Scientist: The target is pyroglutamyl-peptidase 1 from a tetrapod, an enzyme that removes pyroglutamate from the start of peptides. The site is the edge of its first strand and the helices on either side.

Target sequence: MIHIGLAPTSKTTIILEQCGKNKGYKEKDVCGFCPNDGCCIPEGPEKIESIIDMKTIWKNLQVKRMDVIFSRDAGRYLCDYTYYISLYYGKRRAAFIHVPPLSRQVTAELIGKKLQRIILEMLDQCK

Starting minibinder: MSFRAISKDNIVGVYLARFKGHEFLYIVVRDDDGNEIPFLINDIDDDTIKIIAAVFGVSEDELKRMIERARSQ

Predicted starting complex, target first:
Amino acid sequence: MIHIGLAPTSKTTIILEQCGKNKGYKEKDVCGFCPNDGCCIPEGPEKIESIIDMKTIWKNLQVKRMDVIFSRDAGRYLCDYTYYISLYYGKRRAAFIHVPPLSRQVTAELIGKKLQRIILEMLDQCK
Amino acid sequence: MSFRAISKDNIVGVYLARFKGHEFLYIVVRDDDGNEIPFLINDIDDDTIKIIAAVFGVSEDELKRMIERARSQ
């Protein structure tokens, strides 16, 4: 499963999330949700890595001069919670892509083209 | 080996999912090998609609109609 969500802390850069985290959810989401004990699944692993190698995708995109980064520390929003759940139940066959907010410099067409390339790279790894 | 761009012809279905009081856009696409790939879109707002429309090569109005159709079912 491919998750796509806005990254309120990123201004212009797409972020590829390598890991989902079970704990550390300190802020409420847009619906006021805060998981009990700050964790997604009690007794679940602290971190789950995707089978998709985000660093390899990042390296491939750097050669093509796309402004993308990868992260091992997803934020503490509802989207990060759902990512951990997908990794836990989905045998790590999930990815999460944070997209920056749109602006004069960051257009939907630009982000859409970057996302199309990223998605194809992710699917290519799963063959 | 070159890969095809993702397009609206790959979309199998557009759905709404609710989880913990939050509404998600759920899109299923089929690749050239027949594999179904689910997408979970965390936000249904104007900026996200523009981005997702661009990813799948649909107009914003067409995507909005798909979403409204999903709400009606």
């Amino acid at each position: 499963m491919i998750h796509i969500g806005l990254a309120p802390t990123s201004k212009t850069t797409i972020i590829l999330e390598q890991c989902g985290k079970n704990k550390g959810y300190k802020e409420k989401d847009v619906c006021g949700f805060c998981p009990n004990d700050g964790c997604c699944i009690p007794e679940g692993p602290e971190k789950i890595e995707s089978i998709i190698d985000m660093k390899t995708i990042w390296k491939n995109l750097q050669v093509k001069r796309m402004d993308v980064i990868f992260s091992r520390d997803a934020g503490r929003y509802l989207c990060d919670y759902t990512y951990y759940i997908s990794l836990y139940y989905g045998k790590r066959r999930a990815a999460f892509i944070h997209v920056p907010p749109l602006s004069r410099q960051v257009t939907a067409e630009l982000i859409g083209k970057k996302l199309q390339r990223i998605i194809l790279e992710m699917l290519d790894q799963c063959k | 080996m070159s890969f095809r761009a993702i397009s609206k012809d790959n979309i199998v279905g557009v759905y709404l999912a609710r989880f913990k009081g939050h509404e998600f856009l759920y899109i299923v696409v089929r690749d050239d090998d027949g594999n179904e790939i689910p997408f979970l879109i965390n936000d249904i707002d104007d900026d996200t609609i523009k981005i997702i429309a661009a990813v799948f090569g649909v107009s914003e109005d067409e995507l909005k109609r798909m979403i409204e159709r999903a709400r009606s079912q």

How do they fit together?

Colleague: The binder's third strand pairs with the backbone of target I2 and I4. Its first helix lies against target L102 and the helix bearing I111, while its first two strands reach toward target T82. All structures and binding outcomes here are computed predictions, not measurements.

Scientist: Each round swaps binder residues in the running best. Is the target predicted to be bound less tightly after G21->Y/I41->F/K50->T/I51->W?

Colleague: Yes, less tightly, so the start stays. In the binder's first helix, I51 touches target L102, A108 and I111; tryptophan also reaches I4, V99 and L115. Binder F41 keeps target I4, T50 adds target A108, and Y21 makes no lasting contact. But binder I6 and F19 lose target L120 and T82, respectively, so the added bulk may disturb the fit.

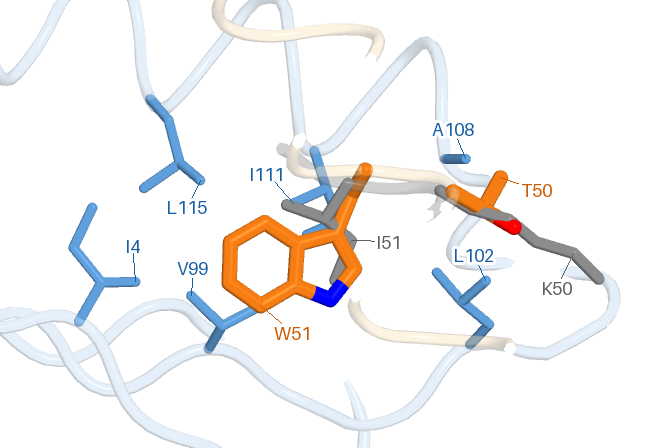
I51->W and K50->T near target I4, L102 and I111, with old side chains gray, new ones orange and target residues blue. Each close-up shows one of several predicted models, with close polar atoms joined by dashes; the discussion ignores those that don't recur across predictions.

Scientist: Does the F3->Y/I51->V/A54->G variant hold the target as well in the model?

Colleague: No, it holds less well and is dropped. Binder F3, in the opening loop, rests against target L120, a contact tyrosine loses. V51 and G54 keep their partners, but binder I41 and K50 lose target I4 and L102. Smaller helix side chains may fill the interface less snugly.

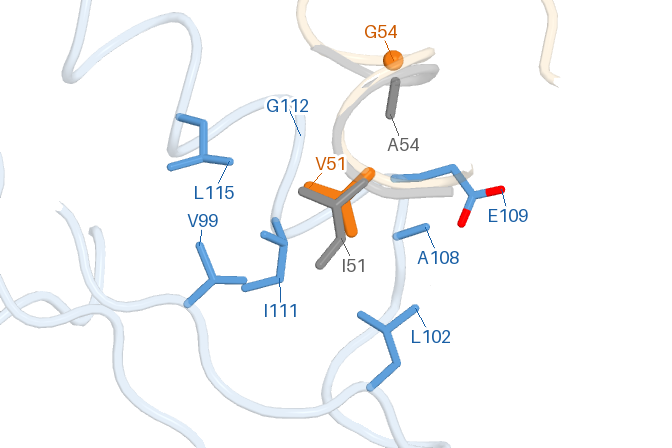
I51->V and A54->G beside target L102, A108 and I111.

Scientist: What does K20->R/N42->H/G57->E do to predicted affinity?

Colleague: It raises it, and this becomes the running best. Just past the pairing strand, binder H42 keeps asparagine's backbone bond to target I4, adds a hydrogen bond to H3 and lies against F96. Histidine offers both polar atoms and a flat ring, which may suit that mixed patch. Binder E57 gains a hydrogen bond to target Q116, and R20 keeps target F33. The credit can't be divided.

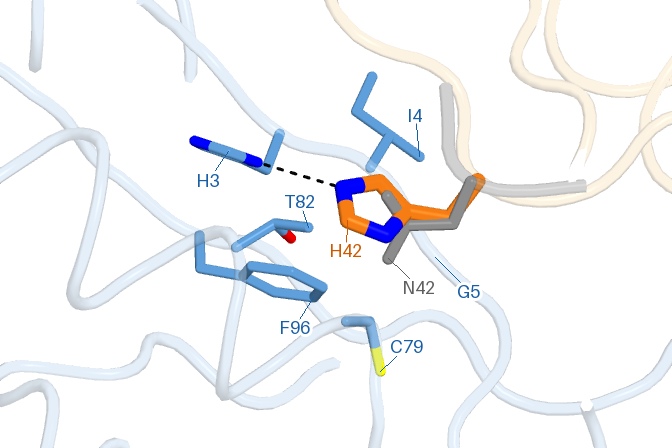
N42->H among target H3, I4, C79 and F96.

Scientist: Should we expect looser binding after I6->L/H22->R/D43->Q?

Colleague: No, about equally tight, so the running best stands. Binder L6 trades target L120 for Q116, and R22 touches target L78 as histidine does. Binder Q43 preserves aspartate's hydrogen bond to the target L6 backbone. These are largely like-for-like contacts.

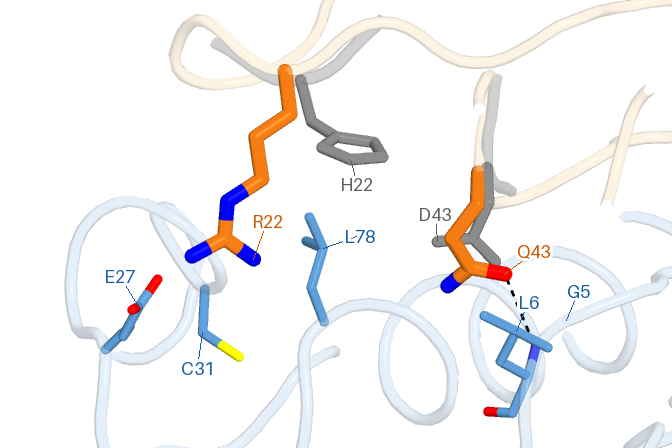
D43->Q and H22->R with target G5, L6 and L78.

Scientist: Is the modelled hold as good with F3->L/P38->L/I41->T?

Colleague: No, it weakens, and the swaps are discarded. Binder L3 gains target L120 and L123, and L38 keeps proline's contacts. However, threonine at strand position 41 only grazes target I4, and binder H42 and I52 lose side-chain contact with it too. A smaller, polar residue probably covers that hydrophobic spot poorly.

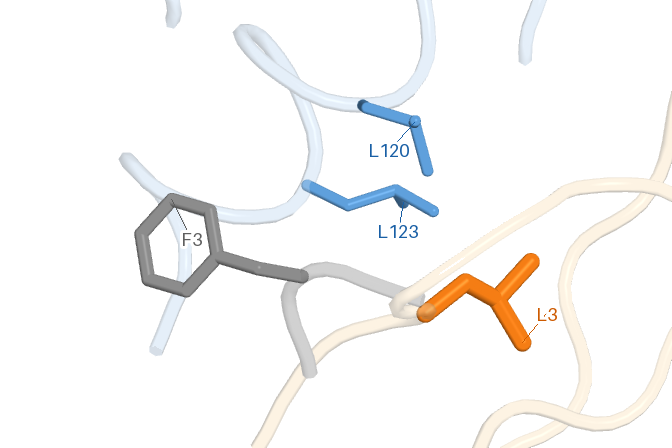
F3->L near target L120 and L123, with the old binder laid onto the new pose.

Scientist: How does predicted affinity respond to R4->S/H22->R/F24->Y?

Colleague: It rises, giving a new running best. On the binder's second strand, H22 and F24 both touch target L78. Their replacements turn to target D80: R22 forms a salt bridge, and Y24 a hydrogen bond while keeping T82. Arginine makes no such bridge in the earlier variant with F24, so the two may cooperate around the carboxylate. Binder S4 gives up only a faint contact with target L120.

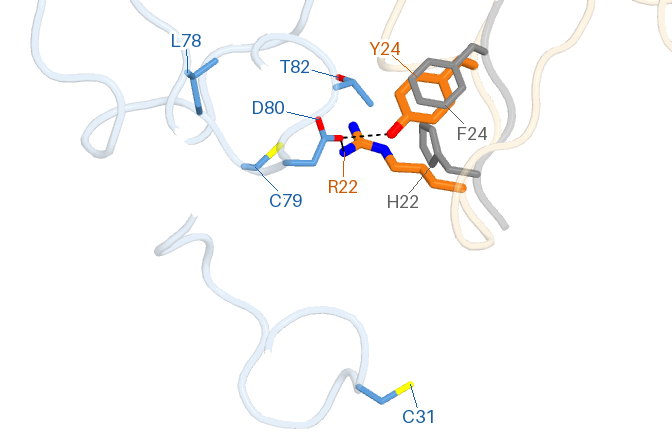
F24->Y and H22->R around target L78, D80 and T82.

Scientist: Is binding predicted to loosen after L40->F/H42->L/I52->M?

Colleague: Yes, so these aren't kept. Binder L42 touches more of the target but cannot make histidine's hydrogen bond to H3. Binder F40 keeps the strand pairing yet loses target T82, while M52 retains target I4. The bridge to target D80 also disappears. Extra hydrophobic contact seems a poor trade for these polar bonds.

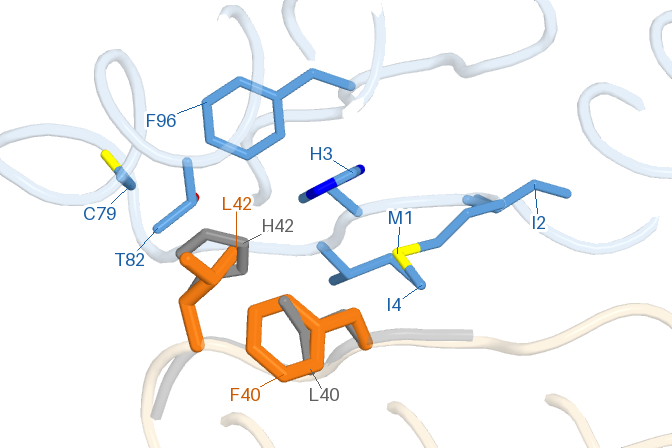
H42->L and L40->F beside target H3, I4, T82 and F96.

Scientist: Does F3->D/F19->L/F39->P hold on as well in the predictions?

Colleague: No, far less well, and it is set aside. Binder D3 loses target L120 and L123, and L19, on the first strand, loses target T82 and I85. Binder F39 covers target I2 and I119, whereas proline only brushes I2 and I4. Proline also lacks a backbone NH and may distort the pairing strand, though any of these losses could matter.

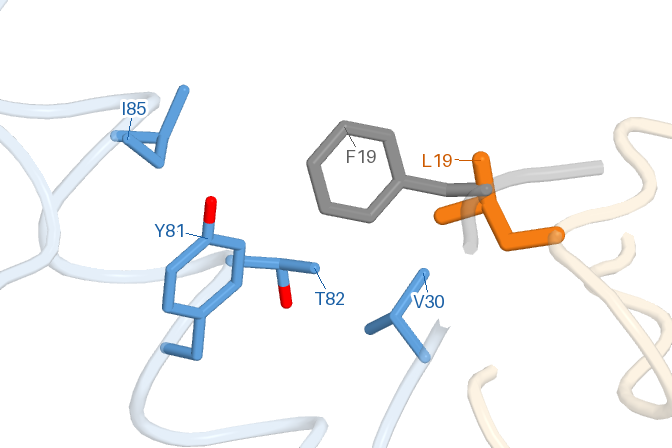
F19->L near target Y81, T82 and I85.

Scientist: What is the computed effect of M1->L/D47->T/E57->Y on affinity?

Colleague: Nothing meaningful, so the running best remains. Binder L1 keeps target L123 and C126, T47 keeps target L102 and adds L6, and Y57 takes over glutamate's hydrogen bond to target Q116. That bond evidently doesn't require a charge.

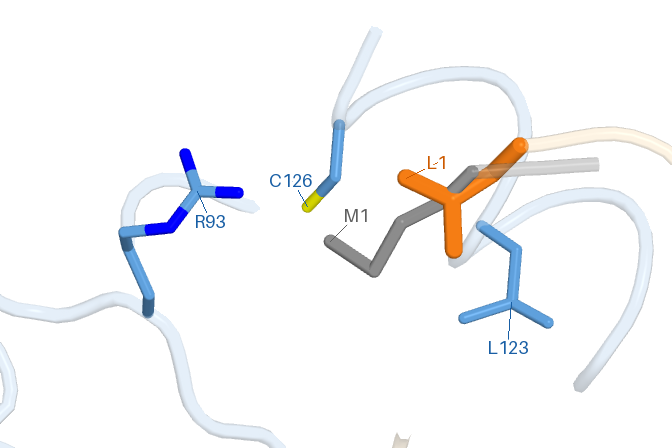
M1->L beside target L123 and C126.

Scientist: Is the target expected to be held less tightly after D43->N/D47->S/A54->D?

Colleague: No, about as tightly, and nothing carries forward. Binder N43 preserves the bond to the target L6 backbone, and S47 still touches target L102. In the binder's helix, D54 sits closer against target A108 and G112 than alanine, with a backbone bond to Q116, but no net gain follows.

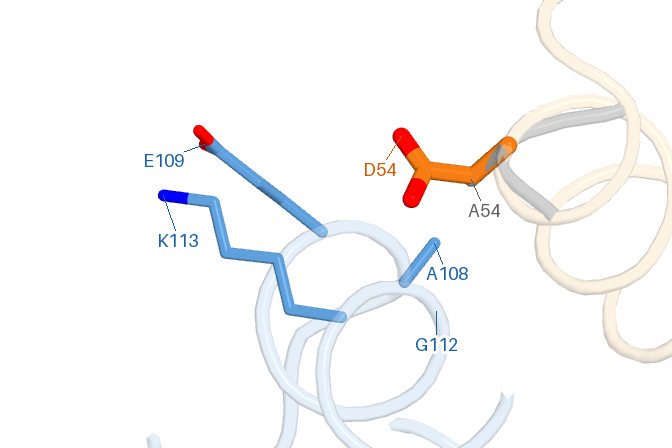
A54->D facing target A108, E109 and G112.

Scientist: Does R22->F/I37->V/D43->I/I51->L keep the modelled grip?

Colleague: No, it is far weaker and is dropped. Binder F22 touches target V30 and L78 but cannot bridge to D80, and binder Y24 loses its bond there too. Binder I43 forfeits the hydrogen bond to target L6. Binder L51 shifts from target L102 and A108 toward V99 and L115, while V37 keeps target L123. The missing polar bonds plausibly contribute.

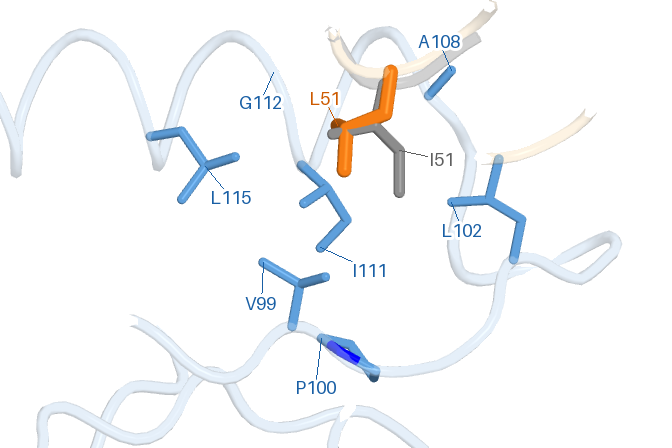
I51->L among target V99, L102, I111 and L115.

Scientist: What does I37->L/D43->N/I67->V do to expected affinity?

Colleague: It holds steady, as does the running best. On the pairing strand, binder L37 keeps target L123 and adds I2. Binder N43 again bonds to the target L6 backbone, and position 67 is away from the interface. The chemistry hardly changes.

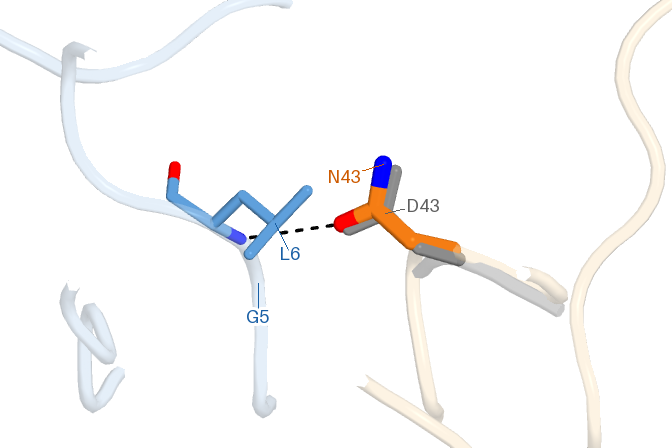
D43->N next to target G5 and L6.

Scientist: Will predicted binding slacken after M1->L/N35->E/A54->S?

Colleague: No, it is about level, so these aren't adopted. Binder L1 again keeps methionine's partners, and position 35 makes no lasting contact either way. Binder S54 adds a hydrogen bond to the target A108 backbone, perhaps worth little because water can serve the same role.

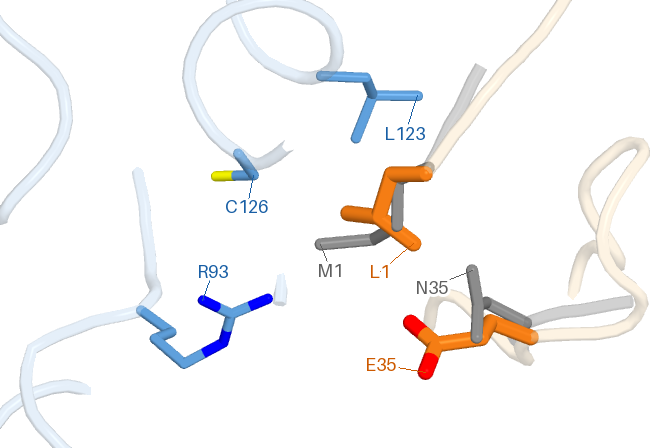
M1->L and N35->E, with target R93, L123 and C126.

Scientist: Does M1->Q/D9->E/D43->Q/E60->A hold on as well in the model?

Colleague: Yes, and even better, making it the running best. At the binder's tip, Q1 leaves target L123 and C126 for D124, a reasonable neighbor for a polar amide. Binder Q43 keeps the bond to target L6, while positions 9 and 60 have no lasting target contact before or after. The contacts don't clearly explain the gain.

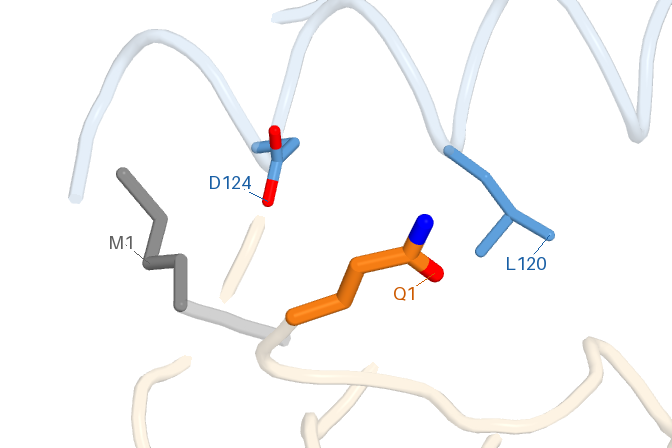
M1->Q near target L120 and D124, with the old binder laid onto the new pose.

Scientist: Where does N35->S/I37->R/F39->P/V55->Q leave predicted affinity?

Colleague: Far lower, and it is rejected. The model finds no reliable binding arrangement, so only the old contacts can guide us. Binder I37 covers target L123, F39 covers target I2 and I119, and V55 meets target G112 and L115; N35 has no partner. Polar side chains on that hydrophobic surface, plus proline in the strand, probably undermine the fit.

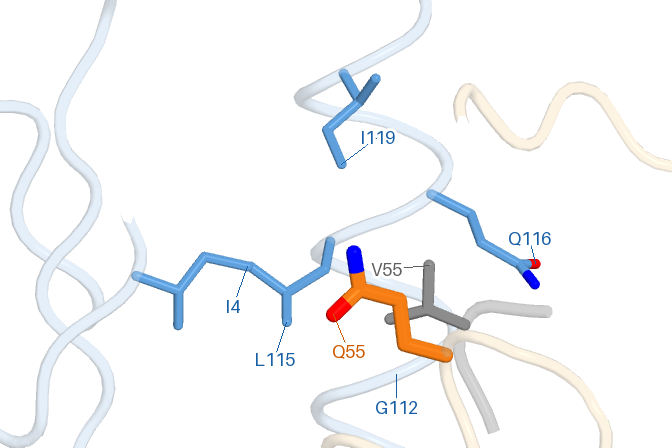
V55->Q with target G112, L115, Q116 and I119.

Scientist: Is a looser complex predicted after S2->P/Y24->R/K50->R/I51->L?

Colleague: Yes, looser, so the running best stays. Binder R24 hydrogen-bonds to target T82 but, despite its charge, loses tyrosine's bond to D80. Binder L51 again leaves target L102 for V99 and L115. Binder P2 loses a faint touch on target K127, and R50, like lysine, only skims target A108. Positions 24 and 51 are the likelier causes.

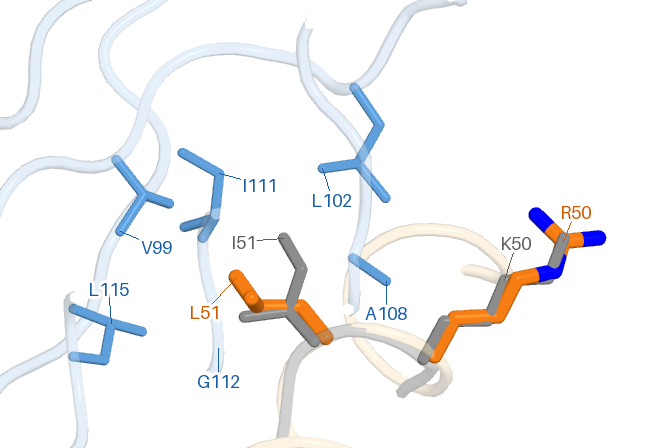
I51->L and K50->R near target V99, L102 and A108.

Scientist: Is the S4->F/R20->T/D47->Y variant expected to hold on as well?

Colleague: No, far less well, and it isn't kept. Binder F4 gains target L120 and L123, and T20 gains target F33 and closer contact with Y81. Binder Y47 spreads beyond target L102 to L6, P101 and A108, and bonds to the P100 backbone. Yet binder F3, Y24 and I51 lose target L123, T82 and L102, respectively. The new rings may displace established contacts.

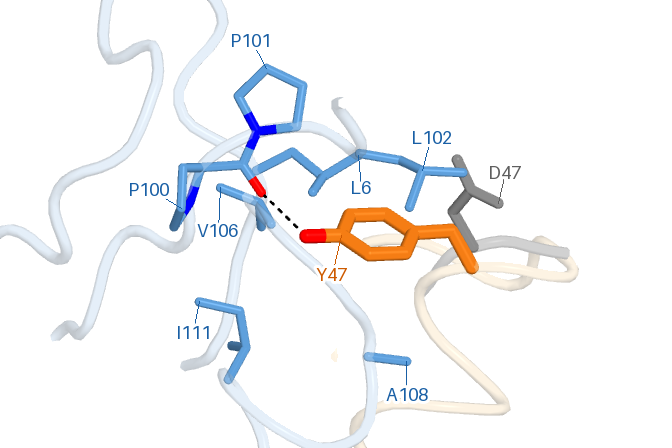
D47->Y among target L6, P100, P101, L102 and A108.

Scientist: Which design is best overall?

Colleague: The one combining K20->R/N42->H/G57->E, R4->S/H22->R/F24->Y and M1->Q/D9->E/D43->Q/E60->A. Its interface is modelled with confidence, and its predicted binding is far better than the start's.

Final sequence: QSFSAISKENIVGVYLARFRGREYLYIVVRDDDGNEIPFLIHQIDDDTIKIIAAVFEVSADELKRMIERARSQ

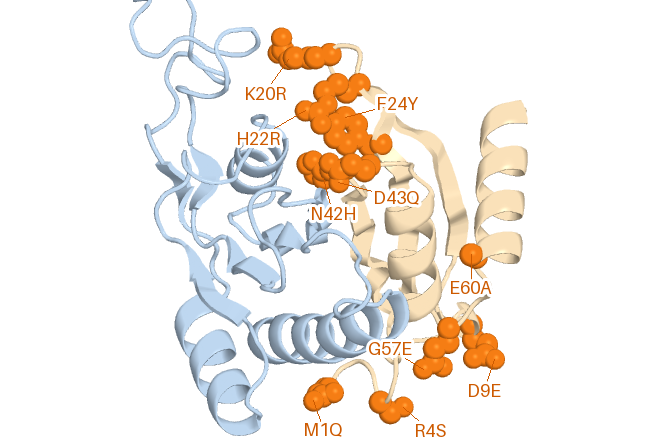
The whole final complex, with the target pale blue, the binder pale orange and side chains that differ from the start as orange spheres.

Scientist: What does this target want from a binder?

Colleague: The predictions favor a strand pairing with target I2 and I4 through binder P38, L40 and H42, with hydrophobic cover from binder I37, F39, I41 and V55. They favor phenylalanine at binder 3 and 19, against target L120 and I85 respectively, and isoleucine at 51, against target L102 and I111.

Around that core, they favor well-placed polar groups: binder H42 for target H3, R22 with Y24 for target D80, a hydrogen-bonding side chain at 43 for the target L6 backbone, and another at 57 for target Q116. Binder positions 1 and 54 look tolerant, and 47 accepts small polar residues.

Since swaps come in groups, single-position lessons remain inferences. Still, the predictions argue against proline at binder 39, polar residues in the hydrophobic core, hydrophobic replacements at 22, 42 or 43, and large rings at 47 or 51 that add contacts while existing ones slip away.